Side-chain swaps in a minibinder for phosphoribosyl-AMP cyclohydrolase

The binder covered a largely hydrophobic patch of strands on the target, phosphoribosyl-AMP cyclohydrolase, bordered by a loop of serines and arginines and by a loop rich in aspartate.

Target sequence: MTHPVITAARFNEAGLIPAIAQQHDTGEVLMMAWMNAESIAESLSTGQVCYFSRSRGKLWRKGESSGHVQRLVEMRLDCDGDTLLLLVEQTGPACHTGAHNCFFRRVTKDGLEEIA

Starting sequence of the 63-residue binder: GKVFKFEIFESEDHVFFPFYVRPKGSSVWDAYVPTFPKEDVSDEEIEYLARKFFKIMKKEFSR

The two are predicted to dock like this:
Amino acid sequence: MTHPVITAARFNEAGLIPAIAQQHDTGEVLMMAWMNAESIAESLSTGQVCYFSRSRGKLWRKGESSGHVQRLVEMRLDCDGDTLLLLVEQTGPACHTGAHNCFFRRVTKDGLEEIA
Amino acid sequence: GKVFKFEIFESEDHVFFPFYVRPKGSSVWDAYVPTFPKEDVSDEEIEYLARKFFKIMKKEFSR
Repeated sequence: MTHPVITAARFNEAGLIPAIAQQHDTGEVLMMAWMNAESIAESLSTGQVCYFSRSRGKLWRKGESSGHVQRLVEMRLDCDGDTLLLLVEQTGPACHTGAHNCFFRRVTKDGLEEIA
Repeated sequence: GKVFKFEIFESEDHVFFPFYVRPKGSSVWDAYVPTFPKEDVSDEEIEYLARKFFKIMKKEFSR
């Protein structure tokens, strides 16, 4: 059976929809990538985020080789149906010492902060 | 309310979508710089993706 989100989603002509990954607890915006129907279905069934690599023509399971996986906490479809927001728990020892947090640098009027 | 700014940058390997937000009346901006692999997007798609991204982010950060 096809999950209702896949039926409701408005894929582009290549069968793709953009997805935004956001860290569920901090609100940090992590990345964007394409998803297709298969990668959405796999993400929902496994609980680990899977994207679609357009350049390689195949599924891309985030962190499969590095160990920095994105556990899917919640998937939201935009009200226009053309964009996914993925609330995730991204894990990885390299992002933060045991806290599993990744921070992007902030730009303030007073200074520069690290850009991820 | 909140005030938003956004930019688009390209490097050799990635497209960056810097997104800045501050509470109205504050002088301190929070910034988030997500990326999209450049090999997965065409030049024509960058503006489309930016528009979708910033629409969602304005909604999420207005709560």

The binder's helix lay across target Pro18, Ile20, Met32 and Trp34, a short binder strand paired with the backbone of target Met32, and the loop between them met target Ser53 to Ser55. All structures, and all gains, losses and neutral effects, were computed rather than measured. Each mutant was compared with the baseline, the best design up to that point.

The first mutant combined Glu39Ile, Asp40Ser and Phe61Leu. Glu39 had hydrogen-bonded to target Ser55, Asp40 had bonded to target Trp34, Arg54 and Ser55, and Phe61 had rested on target Val29. Predicted recognition of the target was far poorer, and no reliable bound structure emerged. Removing both carboxylates probably deprived the target's loop of hydrogen-bond acceptors, although the smaller residue at 61 may also have contributed.

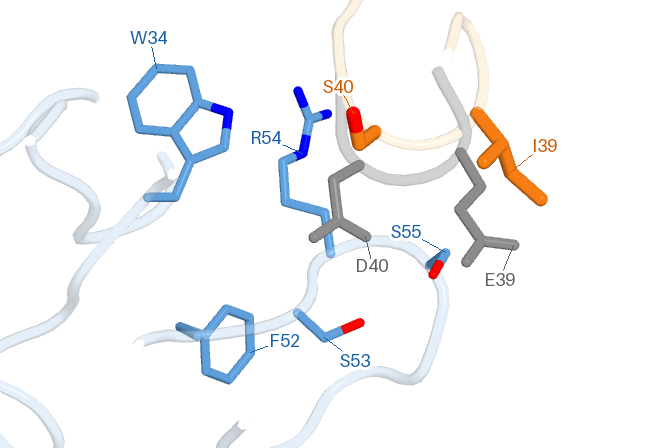
Asp40Ser and Glu39Ile near target Trp34 and Phe52 to Ser55, with old side chains gray, new ones orange and target residues blue. Throughout, dashed lines are the polar contacts of just the one model drawn; the description keeps to bonds found in a majority of the models.

Asp30Glu, Ala31Arg and Tyr32Ala altered one binder strand. Asp30 had formed a salt bridge with target Arg106, Ala31 had touched target Val107, and Tyr32 had lain against target Glu28 and Val29. Against the baseline, predicted binding was about the same, and the swaps were not kept. Glu30 only grazed target Arg106 and Ile115, Arg31 brushed target Phe103 and Phe104, and Ala32 met target Phe104. The original side-chain contacts along this edge therefore seemed replaceable.

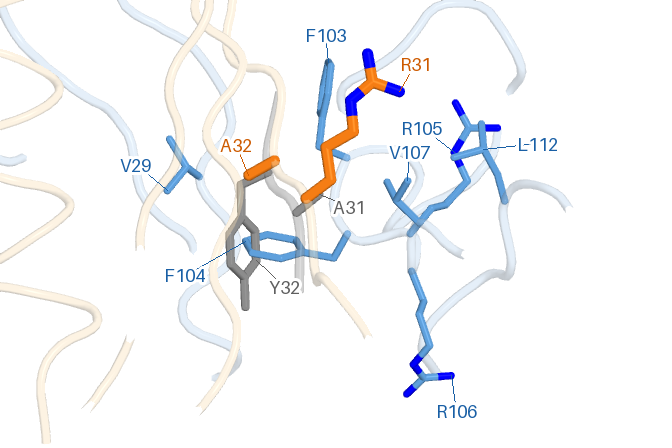
Ala31Arg and Tyr32Ala beside target Val29, Phe103 to Val107 and Leu112.

Trp29Leu, Ala31Tyr and Phe61Leu came next. Trp29 had skimmed target Arg106 to Thr108, while Ala31 and Phe61 had contacted target Val107 and Val29, respectively. The computed outcome for engagement of the target was a loss. Neither leucine held a lasting contact, Tyr31 reached target Phe103 and Arg105 only lightly, and binder Pro34 left target Met31. Leucine may have been too short to replace the ring at 61, but that swap was not isolated.

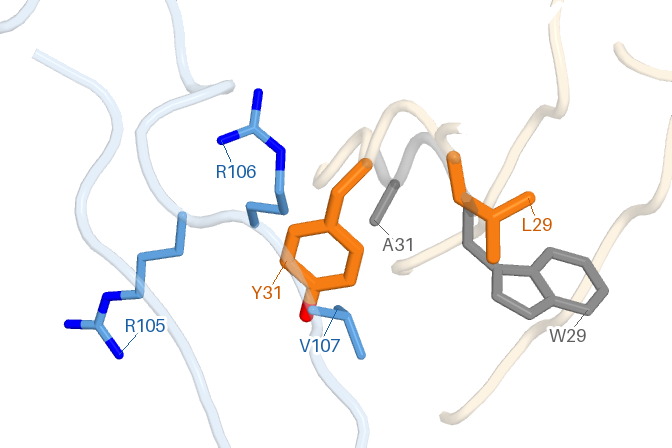
Ala31Tyr and Trp29Leu near target Arg105, Arg106 and Val107.

Another mutant carried Tyr20Ala, Ala31Gly and Glu45Gln. Tyr20 and Ala31 had both touched target Val107, and Glu45 had lain on target Trp34 while pairing with target Arg54. Given these swaps, the binder was expected to bind worse. Ala20 still reached target Val107, but Gly31 did not, and Gln45 kept the tryptophan contact without the salt bridge. Since glutamine has the shape of glutamate but no charge, the missing ion pair was one plausible cause.

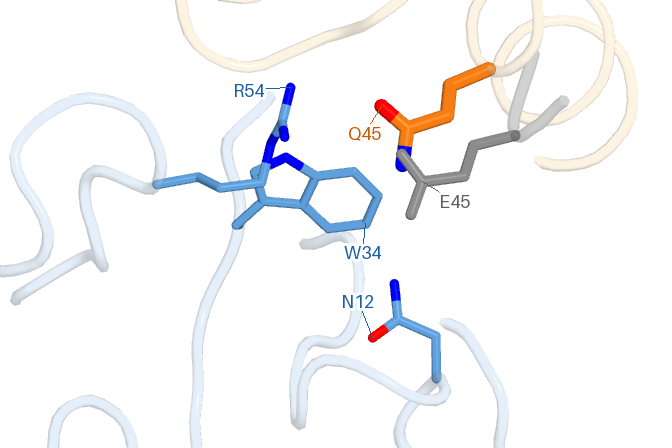
Glu45Gln with target Asn12, Trp34 and Arg54.

Phe36Trp and Glu45Tyr changed two binder neighbors of target Trp34. Phe36 had covered target Met32, Ala33 and Trp34, and Glu45 had bridged to target Arg54. This mutant was predicted to bind far worse, and it could not be placed on the target with confidence. Two bulkier side chains may have crowded the same spot, and tyrosine could not supply the negative charge.

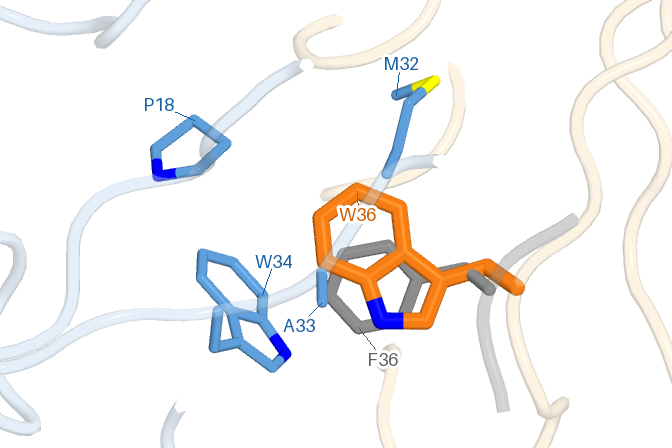
Phe36Trp with target Pro18, Met32, Ala33 and Trp34.

Val33Met was paired with Leu49His. Val33 had made no persistent contact, whereas Leu49 had sat among target Pro18, Met32 and Trp34. Modelled recognition was much poorer, with no dependable binding geometry. Histidine probably fitted badly, being a flat, polar ring in a hydrophobic site occupied by a branched aliphatic group, though an effect of Met33 was not excluded.

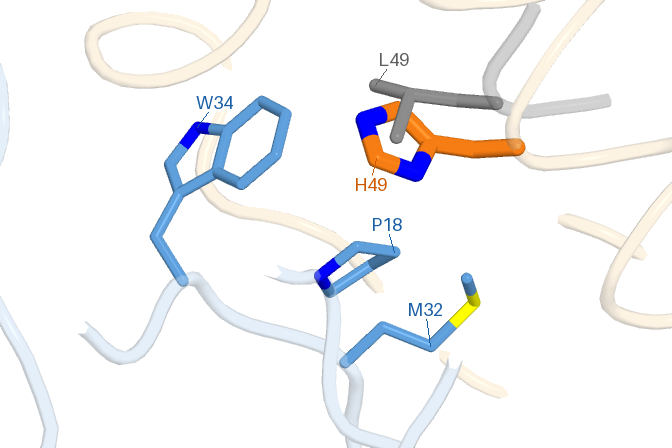
Leu49His among target Pro18, Met32 and Trp34.

Phe17Trp, Glu39Gln and Phe61Ser replaced residues that had contacted target Met32, Ser55 and Val29, in that order. The swaps were predicted to leave a poorer binder than the baseline. Trp17 stayed on target Met32, Gln39 touched target Ser55 without the hydrogen bond, and Ser61 had no stable partner. The binder also shifted, separating its Tyr20, Asp40 side chain and Met57 from their packing partners, target Val107, Trp34 and Ile20. Weaker anchoring at both ends of the interface could have allowed this movement.

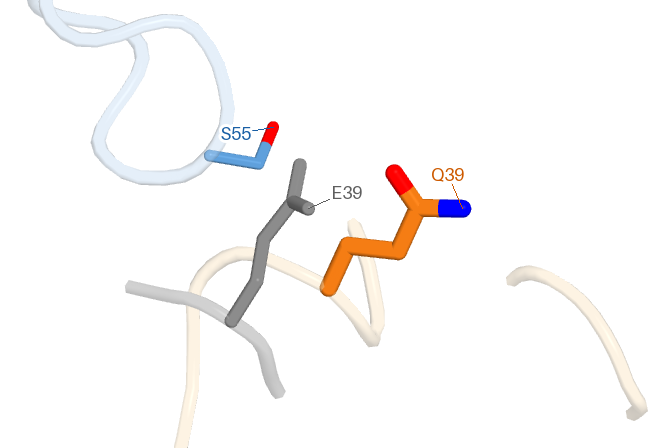
Glu39Gln beside target Ser55.

Trp29Thr was combined with Glu45Tyr. Trp29 had lightly touched target Arg106 to Thr108, and Glu45 had engaged target Trp34 and Arg54. The predicted outcome was a large loss, and the position of the binder became uncertain. Both mutants containing Tyr45 had now behaved this way, which suggested that a bulky, uncharged ring suited the site poorly, although each carried a second swap.

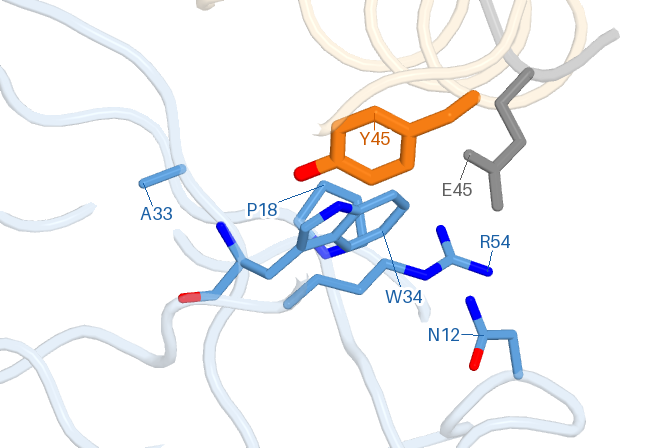
Glu45Tyr, superimposed on the baseline complex, with target Asn12, Pro18, Ala33, Trp34 and Arg54.

Tyr32Phe, Phe36Leu and Glu60Gln followed. Tyr32 had contacted target Glu28 and Val29, Phe36 had spanned target Met32 to Trp34, and Glu60 had paired with target Arg76 while touching target Leu85. With these swaps, the model indicated weaker binding. Phe32 preserved its contacts, but Leu36 reached only target Met32, and binder Asp40 stopped packing against target Trp34. Gln60 remained on target Leu85 and traded its salt bridge for a hydrogen bond to target Gln22. Reduced hydrophobic coverage and the lost charge were both reasonable explanations.

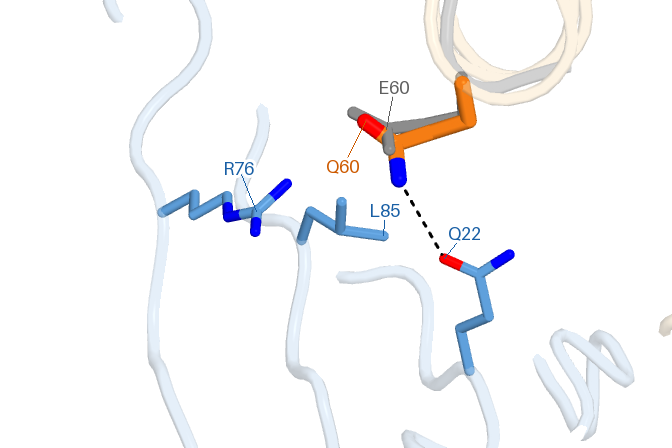
Glu60Gln with target Gln22, Arg76 and Leu85.

In the next mutant the swaps were Thr35Lys, Pro37Glu and Ile56Val. Thr35 had shared a backbone hydrogen bond with target Met32, Pro37 had grazed the same residue, and Ile56 had contacted target Ile20, Asp78 and Thr83. The mutant was predicted to bind far better and became the baseline, with all three swaps carried forward. Lys35 retained the backbone bond, Val56 kept the same partners, Glu37 made no lasting contact, and binder Tyr20 left target Val107. These contacts did not explain the gain. Removing proline may have eased the strand's geometry, or valine may have fitted more comfortably, but no single swap could be credited.

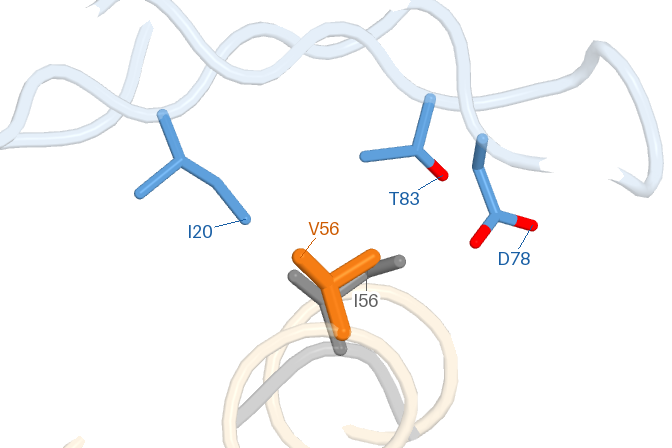
Ile56Val with target Ile20, Asp78 and Thr83.

Phe17Trp, Leu49Phe and Lys52Arg were introduced into this baseline. Phe17 had touched target Met32, Leu49 had filled the space by target Pro18, Met32 and Trp34, and Lys52 had formed a salt bridge with target Asp82. Predicted recognition was far poorer, and no trustworthy complex was obtained. An earlier mutant with Trp17 had still docked, and arginine preserved the charge, so suspicion fell on Phe49. As with histidine, a ring may not have fitted where leucine did.

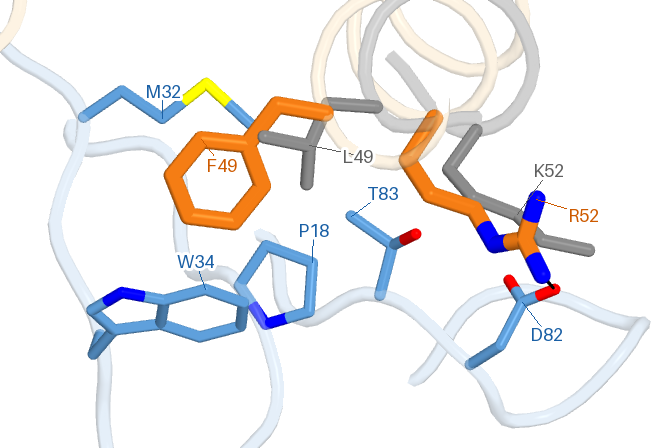
Leu49Phe and Lys52Arg with target Pro18, Met32, Trp34, Asp82 and Thr83.

Gly25Ser, Lys35Ile and Asp40Glu were then tested. Gly25 had no regular partner, Lys35 had bonded to the backbone of target Met32, and Asp40 had bonded to target Trp34, Arg54 and Ser55. Relative to the baseline, computed binding declined. Ser25 made no steady contact, Ile35 kept the backbone bond and reached target Phe103, and Glu40 kept its hydrogen bonds and added one to target Ser53. Elsewhere, binder Asp30 paired with target Arg106, but binder Arg63 approached the like-charged target Arg76 and binder Leu49 lost target Met32. The longer acid may have nudged the helix out of position, offsetting the added contacts.

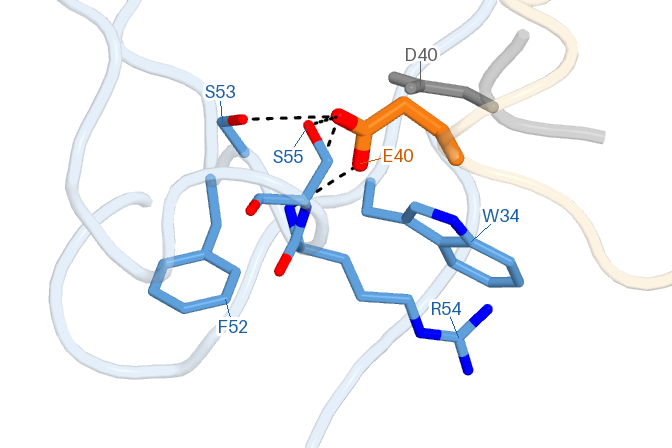
Asp40Glu with target Trp34 and Phe52 to Ser55.

Phe16Tyr and Phe53Met replaced two binder phenylalanines. Phe16 had no sustained contact, while Phe53 had rested on target Ile20, Val29 and Met32. The modelled outcome was an improvement, and both swaps entered the baseline. Tyr16 likewise held no contact, Met53 touched target Ile20 and Met32 but not Val29, and binder Pro34 lost target Met31. Fewer contacts did not account for the gain, though a long, flexible methionine may have settled into this surface better than a rigid ring. An indirect effect of Tyr16 remained possible.

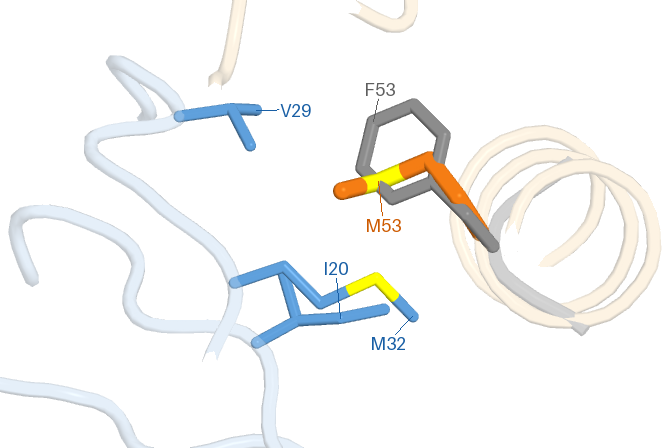
Phe53Met with target Ile20, Val29 and Met32.

Phe36Ser, Tyr48Leu and Lys52Asn came next. Phe36 had covered target Met32 to Trp34, Tyr48 had brushed target Asp82, and Lys52 had paired with that aspartate. Given these swaps, the binder was expected to bind much worse. Ser36 offered only a hydrogen bond to the backbone of target Met32, Leu48 had no partner, and Asn52 touched target Thr83. Binder Phe17 left target Met32, while binder Pro34 and Met57 gained target Met31 and Leu85. Those additions apparently could not offset the loss of an aromatic contact and a salt bridge.

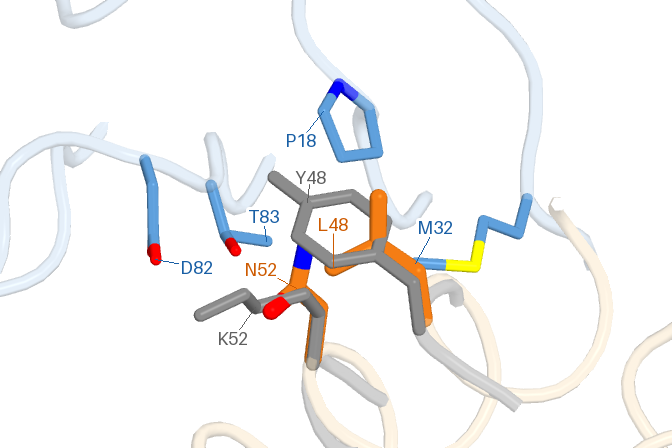
Lys52Asn and Tyr48Leu with target Pro18, Met32, Asp82 and Thr83.

A further mutant carried Phe36Met, Lys52Gln and Met53Val. Phe36 had lain on target Met32 to Trp34, Lys52 had bridged to target Asp82, and Met53 had contacted target Ile20 and Met32. It was predicted to bind worse. Met36 and Val53 kept those partners, and Gln52 replaced the salt bridge with hydrogen bonds to target Asp82 and Thr83. Binder Pro34 regained target Met31, but binder Phe19 and Asp40 lost their packing with target Val29 and Ser53. Neutral hydrogen bonds may have been a poor substitute for charge, and the smaller side chains may have packed less snugly.

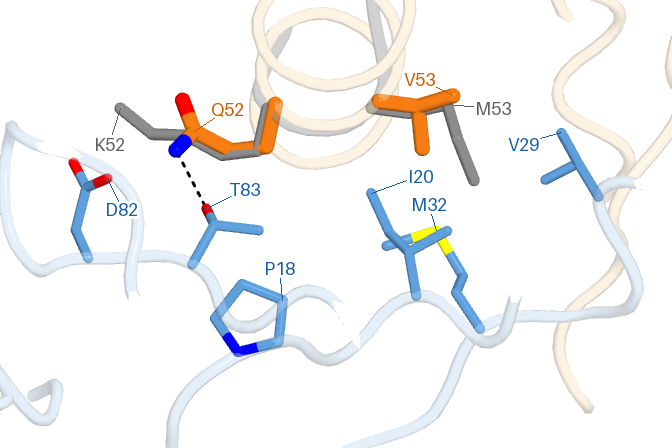
Lys52Gln and Met53Val with target Pro18, Ile20, Val29, Met32, Asp82 and Thr83.

Phe36Met and Met53Val were also combined with Asp40Glu. The original residues had covered target Met32 to Trp34, touched target Ile20 and Met32, and bonded to the target's Ser55 loop, respectively. Predicted recognition was far poorer. All three replacements kept their partners, Glu40 again bonded to target Ser53, and binder Lys55 packed against target Asp78, but binder Phe19 and Phe61 both left target Val29. Comparison with the preceding mutant suggested that, in this background, lengthening the acid at 40 cost more than neutralizing the lysine at 52.

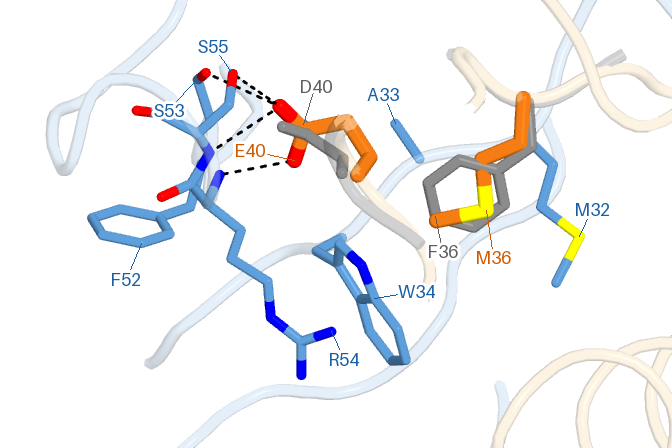
Asp40Glu and Phe36Met with target Met32 to Trp34 and Phe52 to Ser55.

The best design overall carried Phe16Tyr, Thr35Lys, Pro37Glu, Phe53Met and Ile56Val. It was predicted to bind far better than the starting design, through a confidently modelled interface.

Final sequence: GKVFKFEIFESEDHVYFPFYVRPKGSSVWDAYVPKFEKEDVSDEEIEYLARKMFKVMKKEFSR

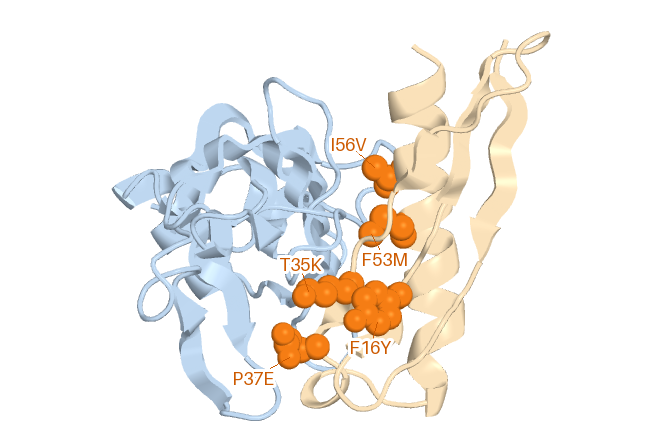
The final complex, with the target pale blue, the binder pale orange and side chains that differ from the start shown as orange spheres.

Although no swap was tested alone, the predictions favored a closely fitted hydrophobic center. Phenylalanine at binder position 36 and leucine at 49 covered target Met32 and Trp34, methionine at 53 and valine at 56 met target Ile20, and phenylalanine at 61 rested on target Val29. Position 35 supplied a backbone bond to target Met32. Around this center, the predictions favored complementary polar groups: Glu39 and the short Asp40 at the target's Ser55 loop, Glu45 and Glu60 opposite target Arg54 and Arg76, and Lys52 and Lys55 facing the target's aspartate loop. They disfavored mutants with rings at 45 or 49, any tested replacement of Phe36, smaller residues at 61, valine at 53, a longer acid at 40, or neutral residues in place of the charges at 39, 40, 45, 52 and 60. Added contacts alone did not signal better predicted binding.